The target was the ribosomal processing cysteine protease Prp from Thermoactinomycetaceae.

Target sequence: MIQVTITRDSQGRLERVVMDGHADFGEYGRDIVCAAVSGVAIGLANATEKLLGVRIHGDADEVSGGHLECQLPKGLAPDVEERVRLLMEAMATSLQSIADEYRSFVKVTENTL

Starting nanobody, numbered sequentially along the chain: QVQLQESGGGLVQPGGSLRLSCAASGRISSFSFMSWFRQAPGKEREFVATAFGGNGLRFYADSVQGRFTVSRDNAKNTVYLQMNSLKPEDTAVYYCAILQSTEDGDAIFYWGQGTQVTVSS

Co-folded model of the target and the binder:
Amino acid sequence: MIQVTITRDSQGRLERVVMDGHADFGEYGRDIVCAAVSGVAIGLANATEKLLGVRIHGDADEVSGGHLECQLPKGLAPDVEERVRLLMEAMATSLQSIADEYRSFVKVTENTL
Amino acid sequence: QVQLQESGGGLVQPGGSLRLSCAASGRISSFSFMSWFRQAPGKEREFVATAFGGNGLRFYADSVQGRFTVSRDNAKNTVYLQMNSLKPEDTAVYYCAILQSTEDGDAIFYWGQGTQVTVSS
Repeated sequence: MIQVTITRDSQGRLERVVMDGHADFGEYGRDIVCAAVSGVAIGLANATEKLLGVRIHGDADEVSGGHLECQLPKGLAPDVEERVRLLMEAMATSLQSIADEYRSFVKVTENTL
Repeated sequence: QVQLQESGGGLVQPGGSLRLSCAASGRISSFSFMSWFRQAPGKEREFVATAFGGNGLRFYADSVQGRFTVSRDNAKNTVYLQMNSLKPEDTAVYYCAILQSTEDGDAIFYWGQGTQVTVSS
């Protein structure tokens, strides 16, 4: 099962998205759902860097280990920060949609700082 | 129930191209994965490519990345596999498969009968 943890600040704004996968793929159906979840997260993280020049995800070793963490960087100009938060909201919304459909494969948990 | 029919297999020379099609009948969720798998003689069935219906997301096995393109026409409930730069190692029976969710949040596979692709000089 993939665990998705979404962290919001006290104002409900997106701060962090963490994904952890389990290596329990006895069936290639689970591999496909895991690939979809990873593709959404990595694709939106890469889009954030290409469109806004802001890197939100960790290095390749963390991603290859079945762990992906996306974090809102500190020190962004307010208009850039707002746009990064929007892309992180899109990521969280997309991951939630997959989790709602494939509940045995993906679980989403929300935290508040 | 979902029924799948593949077409487009055949014999092709190394470096050649083929396009496989798979038409689905029955109810196909917009959140389904329309997929291609293959099985070479004496080997286990392996994943080739998949197209997710929800957002156009597509994934490929490393062995076919850059050579194969999967596409999906939701209006026709059809998935395609464009295979370019074919190698003898691509020789296999190619299966269309659809993975979609159940009401319990699990998933079910539907499988086609397969179509033979042979890459040989």

All structures and binding effects here were predicted by a model, and experiments might show otherwise.

The first mutant changed F to M at position 33 in the binder's CDR1, and predicted affinity fell. A flat aromatic ring gave way to a flexible chain. Neither this mutant nor the starting design could be placed reliably on the target, so no contacts explained the drop, and the starting design remained the template.

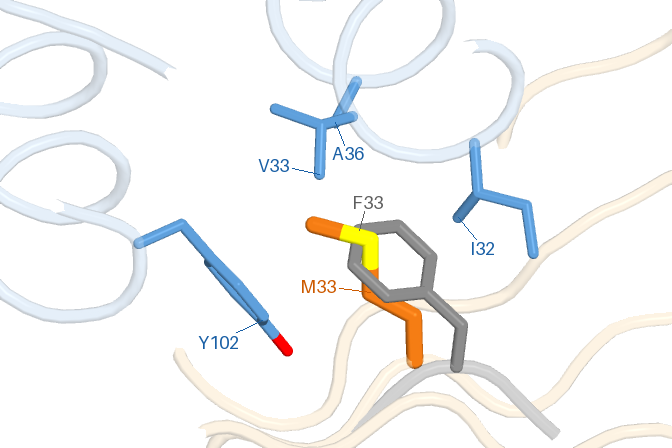
F to M at binder position 33 near target I32, V33, A36 and Y102, with the old side chain gray, the new one orange and target residues blue. Dashes in these pictures mark polar contacts in a single prediction; the text follows the consensus of the predictions, so the two can differ.

The next mutant combined F to I at position 52 in CDR2 with D to E at position 106 in CDR3. Predicted affinity fell. One edit replaced a ring with a branched chain and the other lengthened an acid, but the binding geometry stayed uncertain and neither could be singled out.

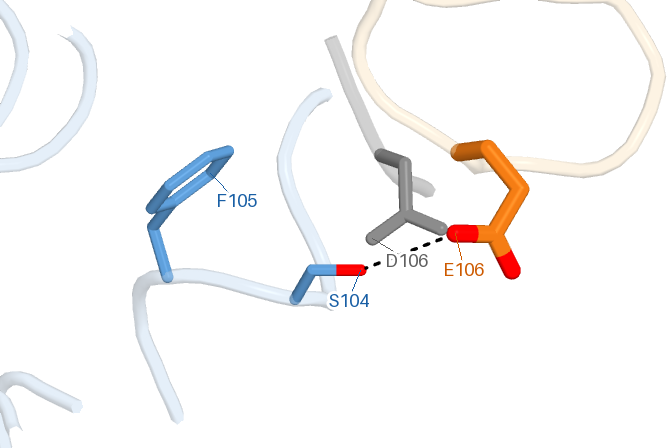
D to E at binder position 106, with target S104 and F105.

With S to N at position 29 in CDR1 and S to M at position 101 in CDR3, predicted affinity dropped below the template's. Both edits enlarged a small polar residue, although there was no dependable model of the complex to show whether size mattered.

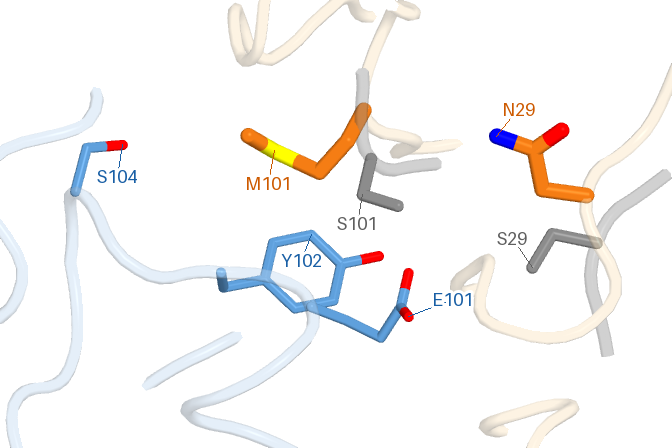
S to M at binder position 101 and S to N at position 29, with target E101, Y102 and S104.

Changing F to R at position 31 in CDR1 and T to I at position 50 in CDR2 lowered predicted affinity. The pair added a positive charge to one loop and removed a hydroxyl from the other. The nanobody's placement was still unresolved, leaving the cause open.

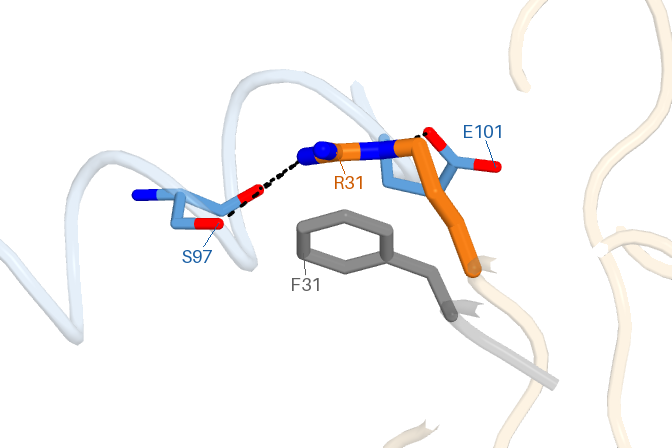
F to R at binder position 31, with target S97 and E101.

Two CDR3 edits, S to Y at position 101 and A to L at position 107, came together, and predicted affinity fell. Both put bulk where the loop had small residues. No trustworthy contacts were available to explain the result.

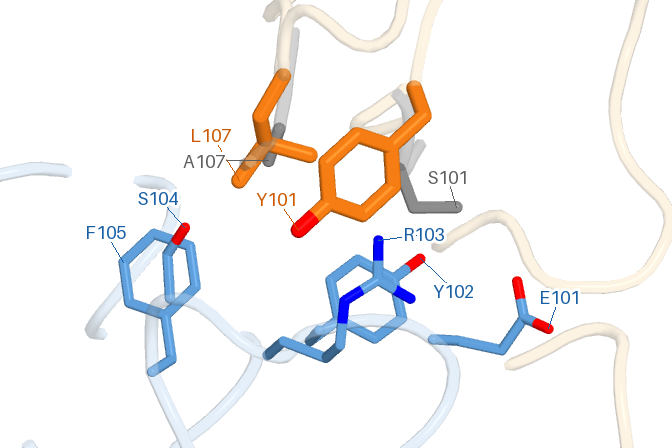
S to Y at binder position 101 and A to L at position 107, with target residues E101 through F105.

A mutant with F to L at both positions 52 and 59 left predicted affinity about level. These CDR2 sites stayed hydrophobic but lost their rings. Since neither design docked convincingly, the tie said little about the value of those rings, and the template was unchanged.

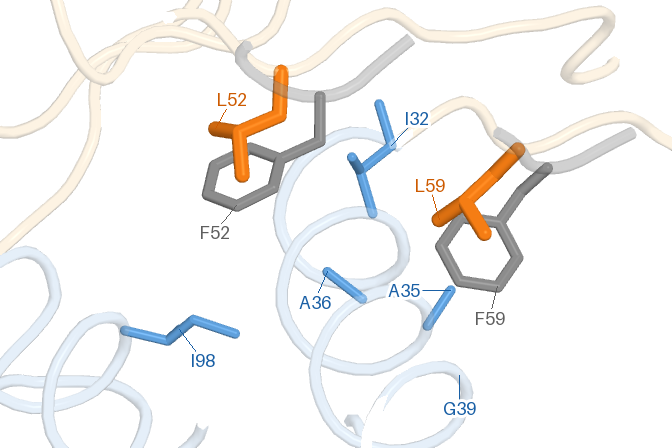
F to L at binder positions 59 and 52, with target I32, A35, A36, G39 and I98.

After Q to P at position 100 in CDR3, predicted affinity fell. Proline restricts the backbone and removes an amide hydrogen, which may have suited the loop poorly, but the complex was too uncertain to check this.

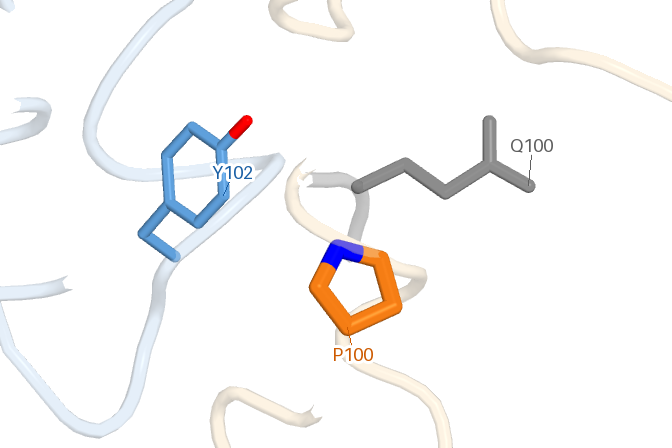
Q to P at binder position 100, with target Y102.

The next mutant paired F to Y at position 52 with R to T at position 58, both in CDR2, and predicted affinity rose. The nanobody now took a well-defined position, with its Y52 against I98 in a target helix, while its T58 had no consistent partner. Tyrosine kept a ring to cover that hydrophobic side chain and added a hydroxyl, and threonine removed a long, charged chain. Either edit could have been responsible, and both passed into the new template.

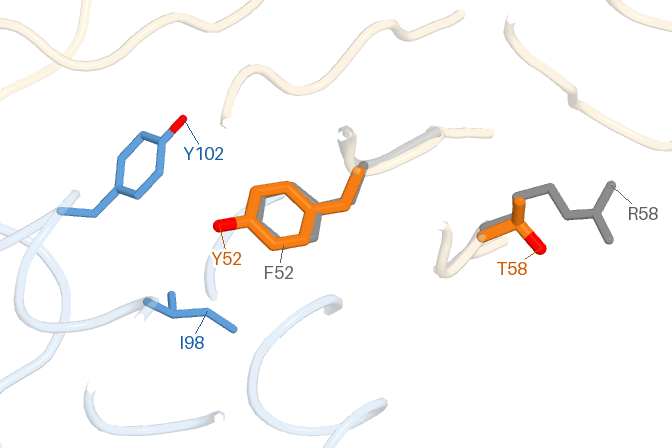
F to Y at binder position 52 and R to T at position 58, with target I98 and Y102.

Replacing N with G at position 55 in CDR2 made no real difference to predicted affinity. Neither residue engaged the target in a lasting way, so removing the side chain probably cost nothing at the interface. The template kept N55.

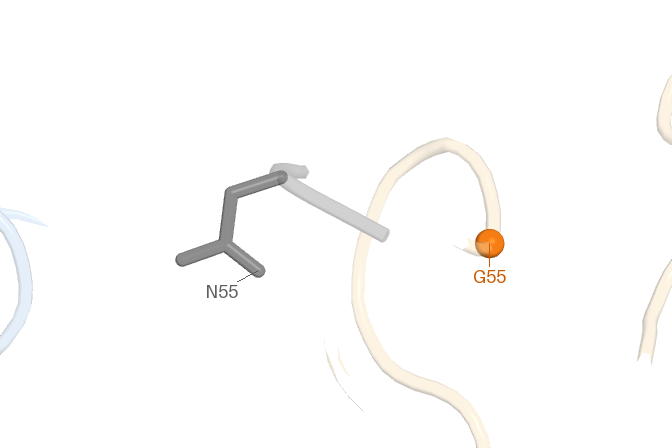
N to G at binder position 55, with the old binder laid onto the new pose and no target residue near enough to draw.

With S to M at position 35 in CDR1 and G to N at position 105 in CDR3, predicted affinity fell sharply. In the template, binder S35 rested against target I32, and the backbone of binder G105 hydrogen-bonded to the target loop at R103 and S104, including backbone-to-backbone bonds. The mutant had no reliable placement. Methionine may have crowded I32, or the loop pairing may have needed glycine's small size and flexibility.

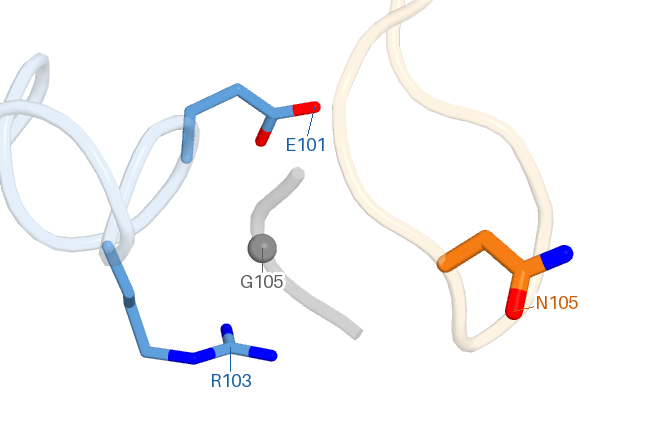
G to N at binder position 105, with the mutant laid onto the earlier design's pose beside target E101 and R103.

Changing G to S at position 54 in CDR2 and E to S at position 103 in CDR3 raised predicted affinity. Binder residue 54 made no persistent contact either way, and binder residue 103 kept its backbone hydrogen bond to target R103. That bond evidently did not need an acidic side chain. The contacts did not explain the gain or assign it to one edit, and the template took on both serines.

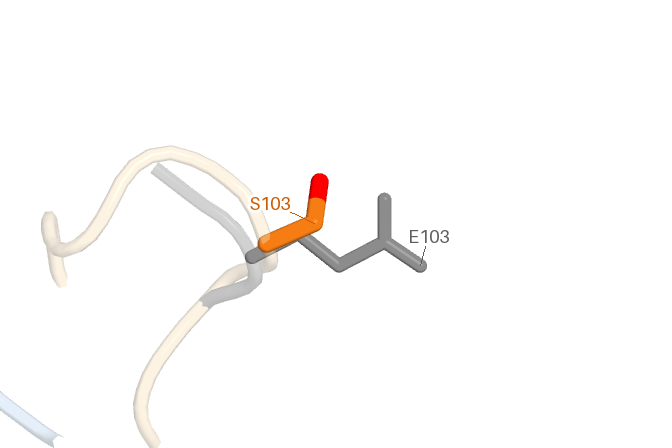
E to S at binder position 103, with no target residue close enough to be drawn.

The edit F to Y at position 33 in CDR1 brought a steep fall in predicted affinity. The template's F33 lay against target I32, A36 and Y102, a largely hydrophobic patch, whereas the mutant could not be docked with confidence. The added hydroxyl may have lacked room or a hydrogen-bond partner there. Together with the earlier methionine result, this suggested a preference for a plain, nonpolar ring.

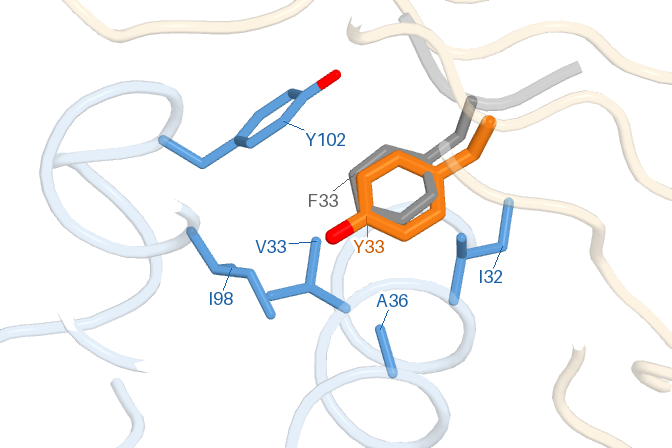
F to Y at binder position 33, with target I32, V33, A36, I98 and Y102.

Another mutant combined F to V at position 33 with L to F at position 99 in CDR3. Predicted affinity fell a long way. Binder F33 and L99 had both leaned on target I32 and Y102, and the defined binding mode was lost. Shrinking one residue while enlarging the other probably spoiled their shared fit, though the edits' separate costs were unknown.

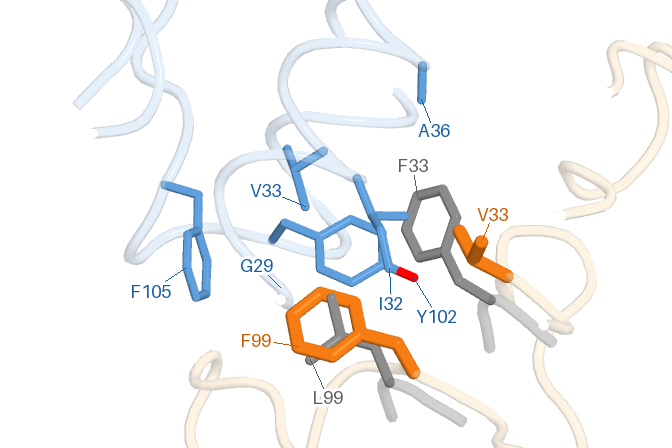
L to F at binder position 99 and F to V at position 33, with target G29, I32, V33, A36, Y102 and F105.

Under two CDR1 edits, F to N at position 31 and S to N at position 35, predicted affinity held steady. Like F31, binder N31 lay against target E101 and made a backbone hydrogen bond to target Y102, so the ring seemed dispensable. Binder N35 only grazed target I32, which S35 had met more fully.

Elsewhere, binder F33 reached target V33 and binder L99 reached target G29. Binder R45 and F47 lost touch with target Y28 and D31, respectively, and binder E44 no longer sat near the like-charged target E27. These shifts may have offset one another, and the template stayed as it was.

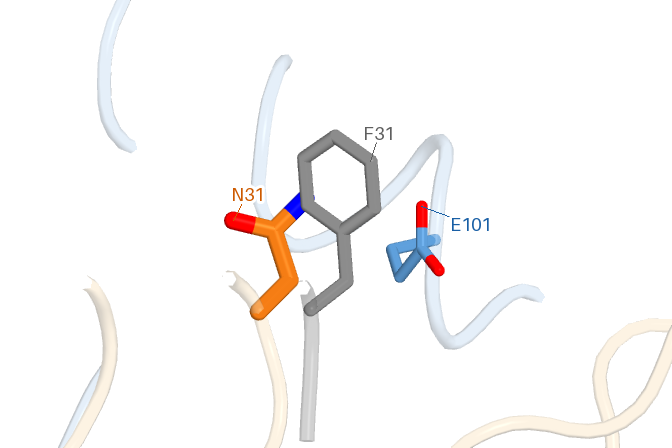
F to N at binder position 31, with target E101.

Predicted affinity fell when the only edit was S to N at position 101. The template's S101 in CDR3 hydrogen-bonded to target E101 and nestled against both that residue and target Y102. Asparagine can also donate a hydrogen bond, but the mutant's placement became uncertain, suggesting that polarity alone was not enough and that serine's short reach mattered.

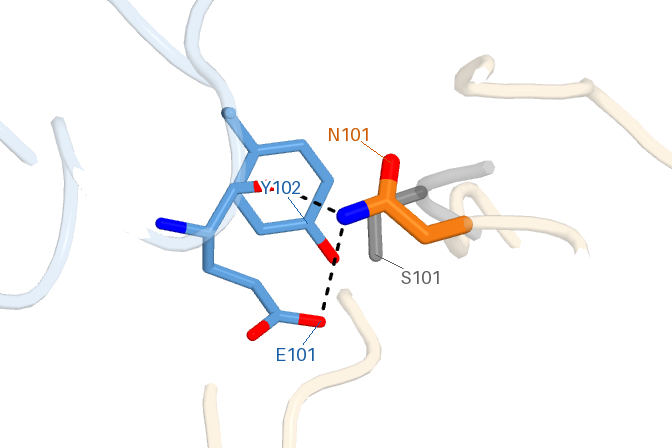
S to N at binder position 101, with target E101 and Y102.

Made on its own, S to Y at position 101 sent predicted affinity down sharply. The serine's contacts with target E101 and Y102 gave way to an unresolved complex. Tyrosine also has a hydroxyl, but carries it at the far end of a large ring. A tight space would fit the declines seen with methionine, asparagine and tyrosine here, although the methionine came with another edit.

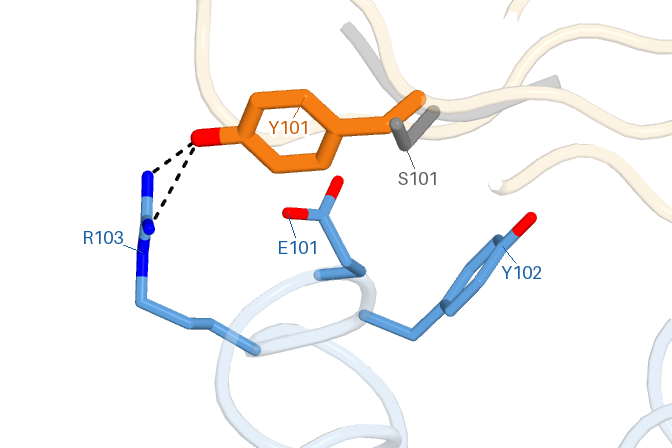
S to Y at binder position 101, with target E101, Y102 and R103.

For Q to W at position 100, predicted affinity fell. Both side chains only brushed target Y102, so the large indole added no useful packing. The contacts did not account for the loss; as with proline, an effect on the shape of CDR3 was possible.

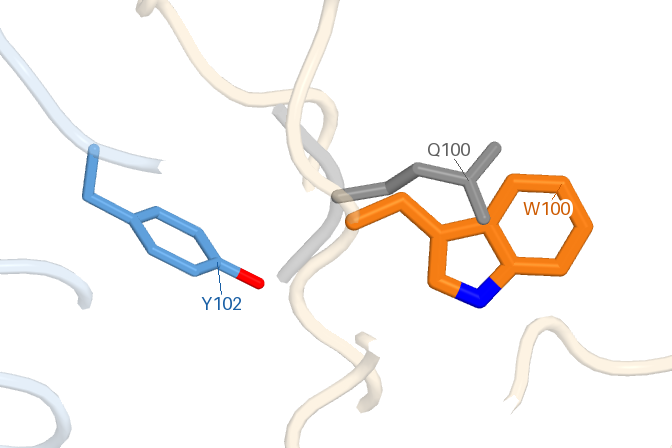
Q to W at binder position 100, with target Y102.

With F to L at position 109 in CDR3, predicted affinity rose strongly. Binder F109 had contacted target Y28, G29 and I32, while L109 kept only Y28 and binder L99 now reached G29. Binder E44 was no longer close to the like-charged target E27, and binder F47 lost contact with target D31.

The smaller hydrophobic side chain may have let the nanobody settle better against this helix. The changes at L99, E44 and F47 had also appeared in the double asparagine mutant without a gain, so they were unlikely to be the whole explanation. This mutant became the template.

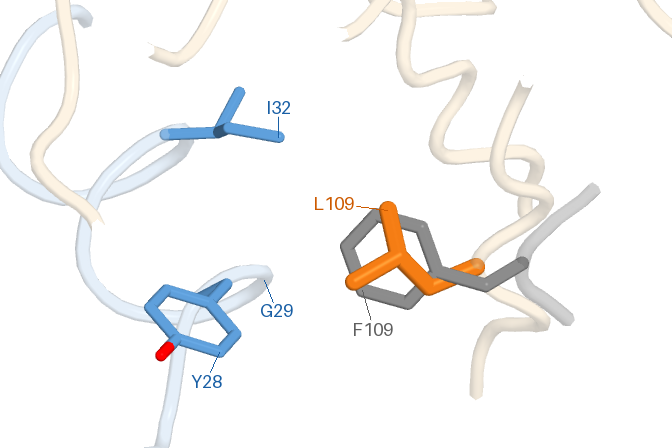
F to L at binder position 109, with target Y28, G29 and I32.

Combining F to L at position 31 in CDR1 with F to K at position 59 in CDR2 caused a large fall in predicted affinity. Binder F31 had contacted target E101 and Y102, and binder F59 had covered target A35, A36, G39 and V40. The mutant lacked a dependable binding mode. Since position 31 had tolerated asparagine, a charge on that nonpolar helix face was the likelier cause, but the lysine was never tested alone.

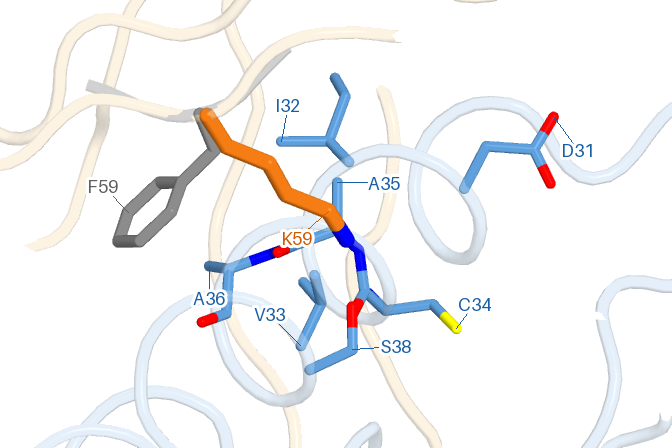
F to K at binder position 59, with the mutant laid onto the earlier design's pose beside target residues D31 through A36 and S38.

The best design overall carried F to Y at position 52, G to S at 54, R to T at 58, E to S at 103 and F to L at 109. Its predicted affinity was far above the starting design's, and its interface was modelled with confidence.

Final nanobody: QVQLQESGGGLVQPGGSLRLSCAASGRISSFSFMSWFRQAPGKEREFVATAYGSNGLTFYADSVQGRFTVSRDNAKNTVYLQMNSLKPEDTAVYYCAILQSTSDGDAILYWGQGTQVTVSS

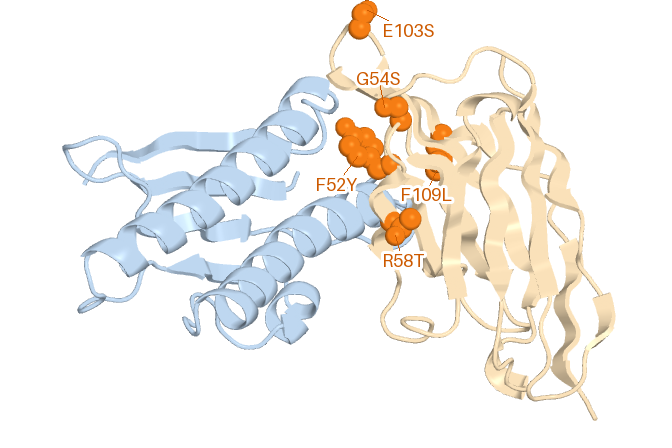
The whole final complex, with the target pale blue, the binder pale orange and side chains that differ from the start shown as orange spheres.

The predictions favored a close hydrophobic fit over the target's helical surface from Y28 to V40. Target I32 was central, met by binder F33, S35, F37, F47, T50 and L99. Position 33 did best with phenylalanine, F59 covered the nonpolar stretch from target A35 to V40, and Y52 met target I98. Beside target Y28, which binder F37, R45 and W111 also contacted, leucine was preferred to phenylalanine at position 109.

Along target E101 to F105, the predictions favored small CDR3 residues and hydrogen bonds. Binder S101 bonded to target E101, the backbone of binder residues 103 to 105 engaged target R103, and binder G105 and D106 held target S104. Binder A107 lay against target Y102 and F105. Position 55 tolerated glycine, and positions 31 and 35 jointly tolerated asparagine.

The edits to avoid, on these predictions, were a larger residue at 101, methionine or tyrosine at 33, and proline or tryptophan at 100. Valine at 33, phenylalanine at 99, methionine at 35, asparagine at 105 and lysine at 59 were also suspect, though each appeared only in a double mutant.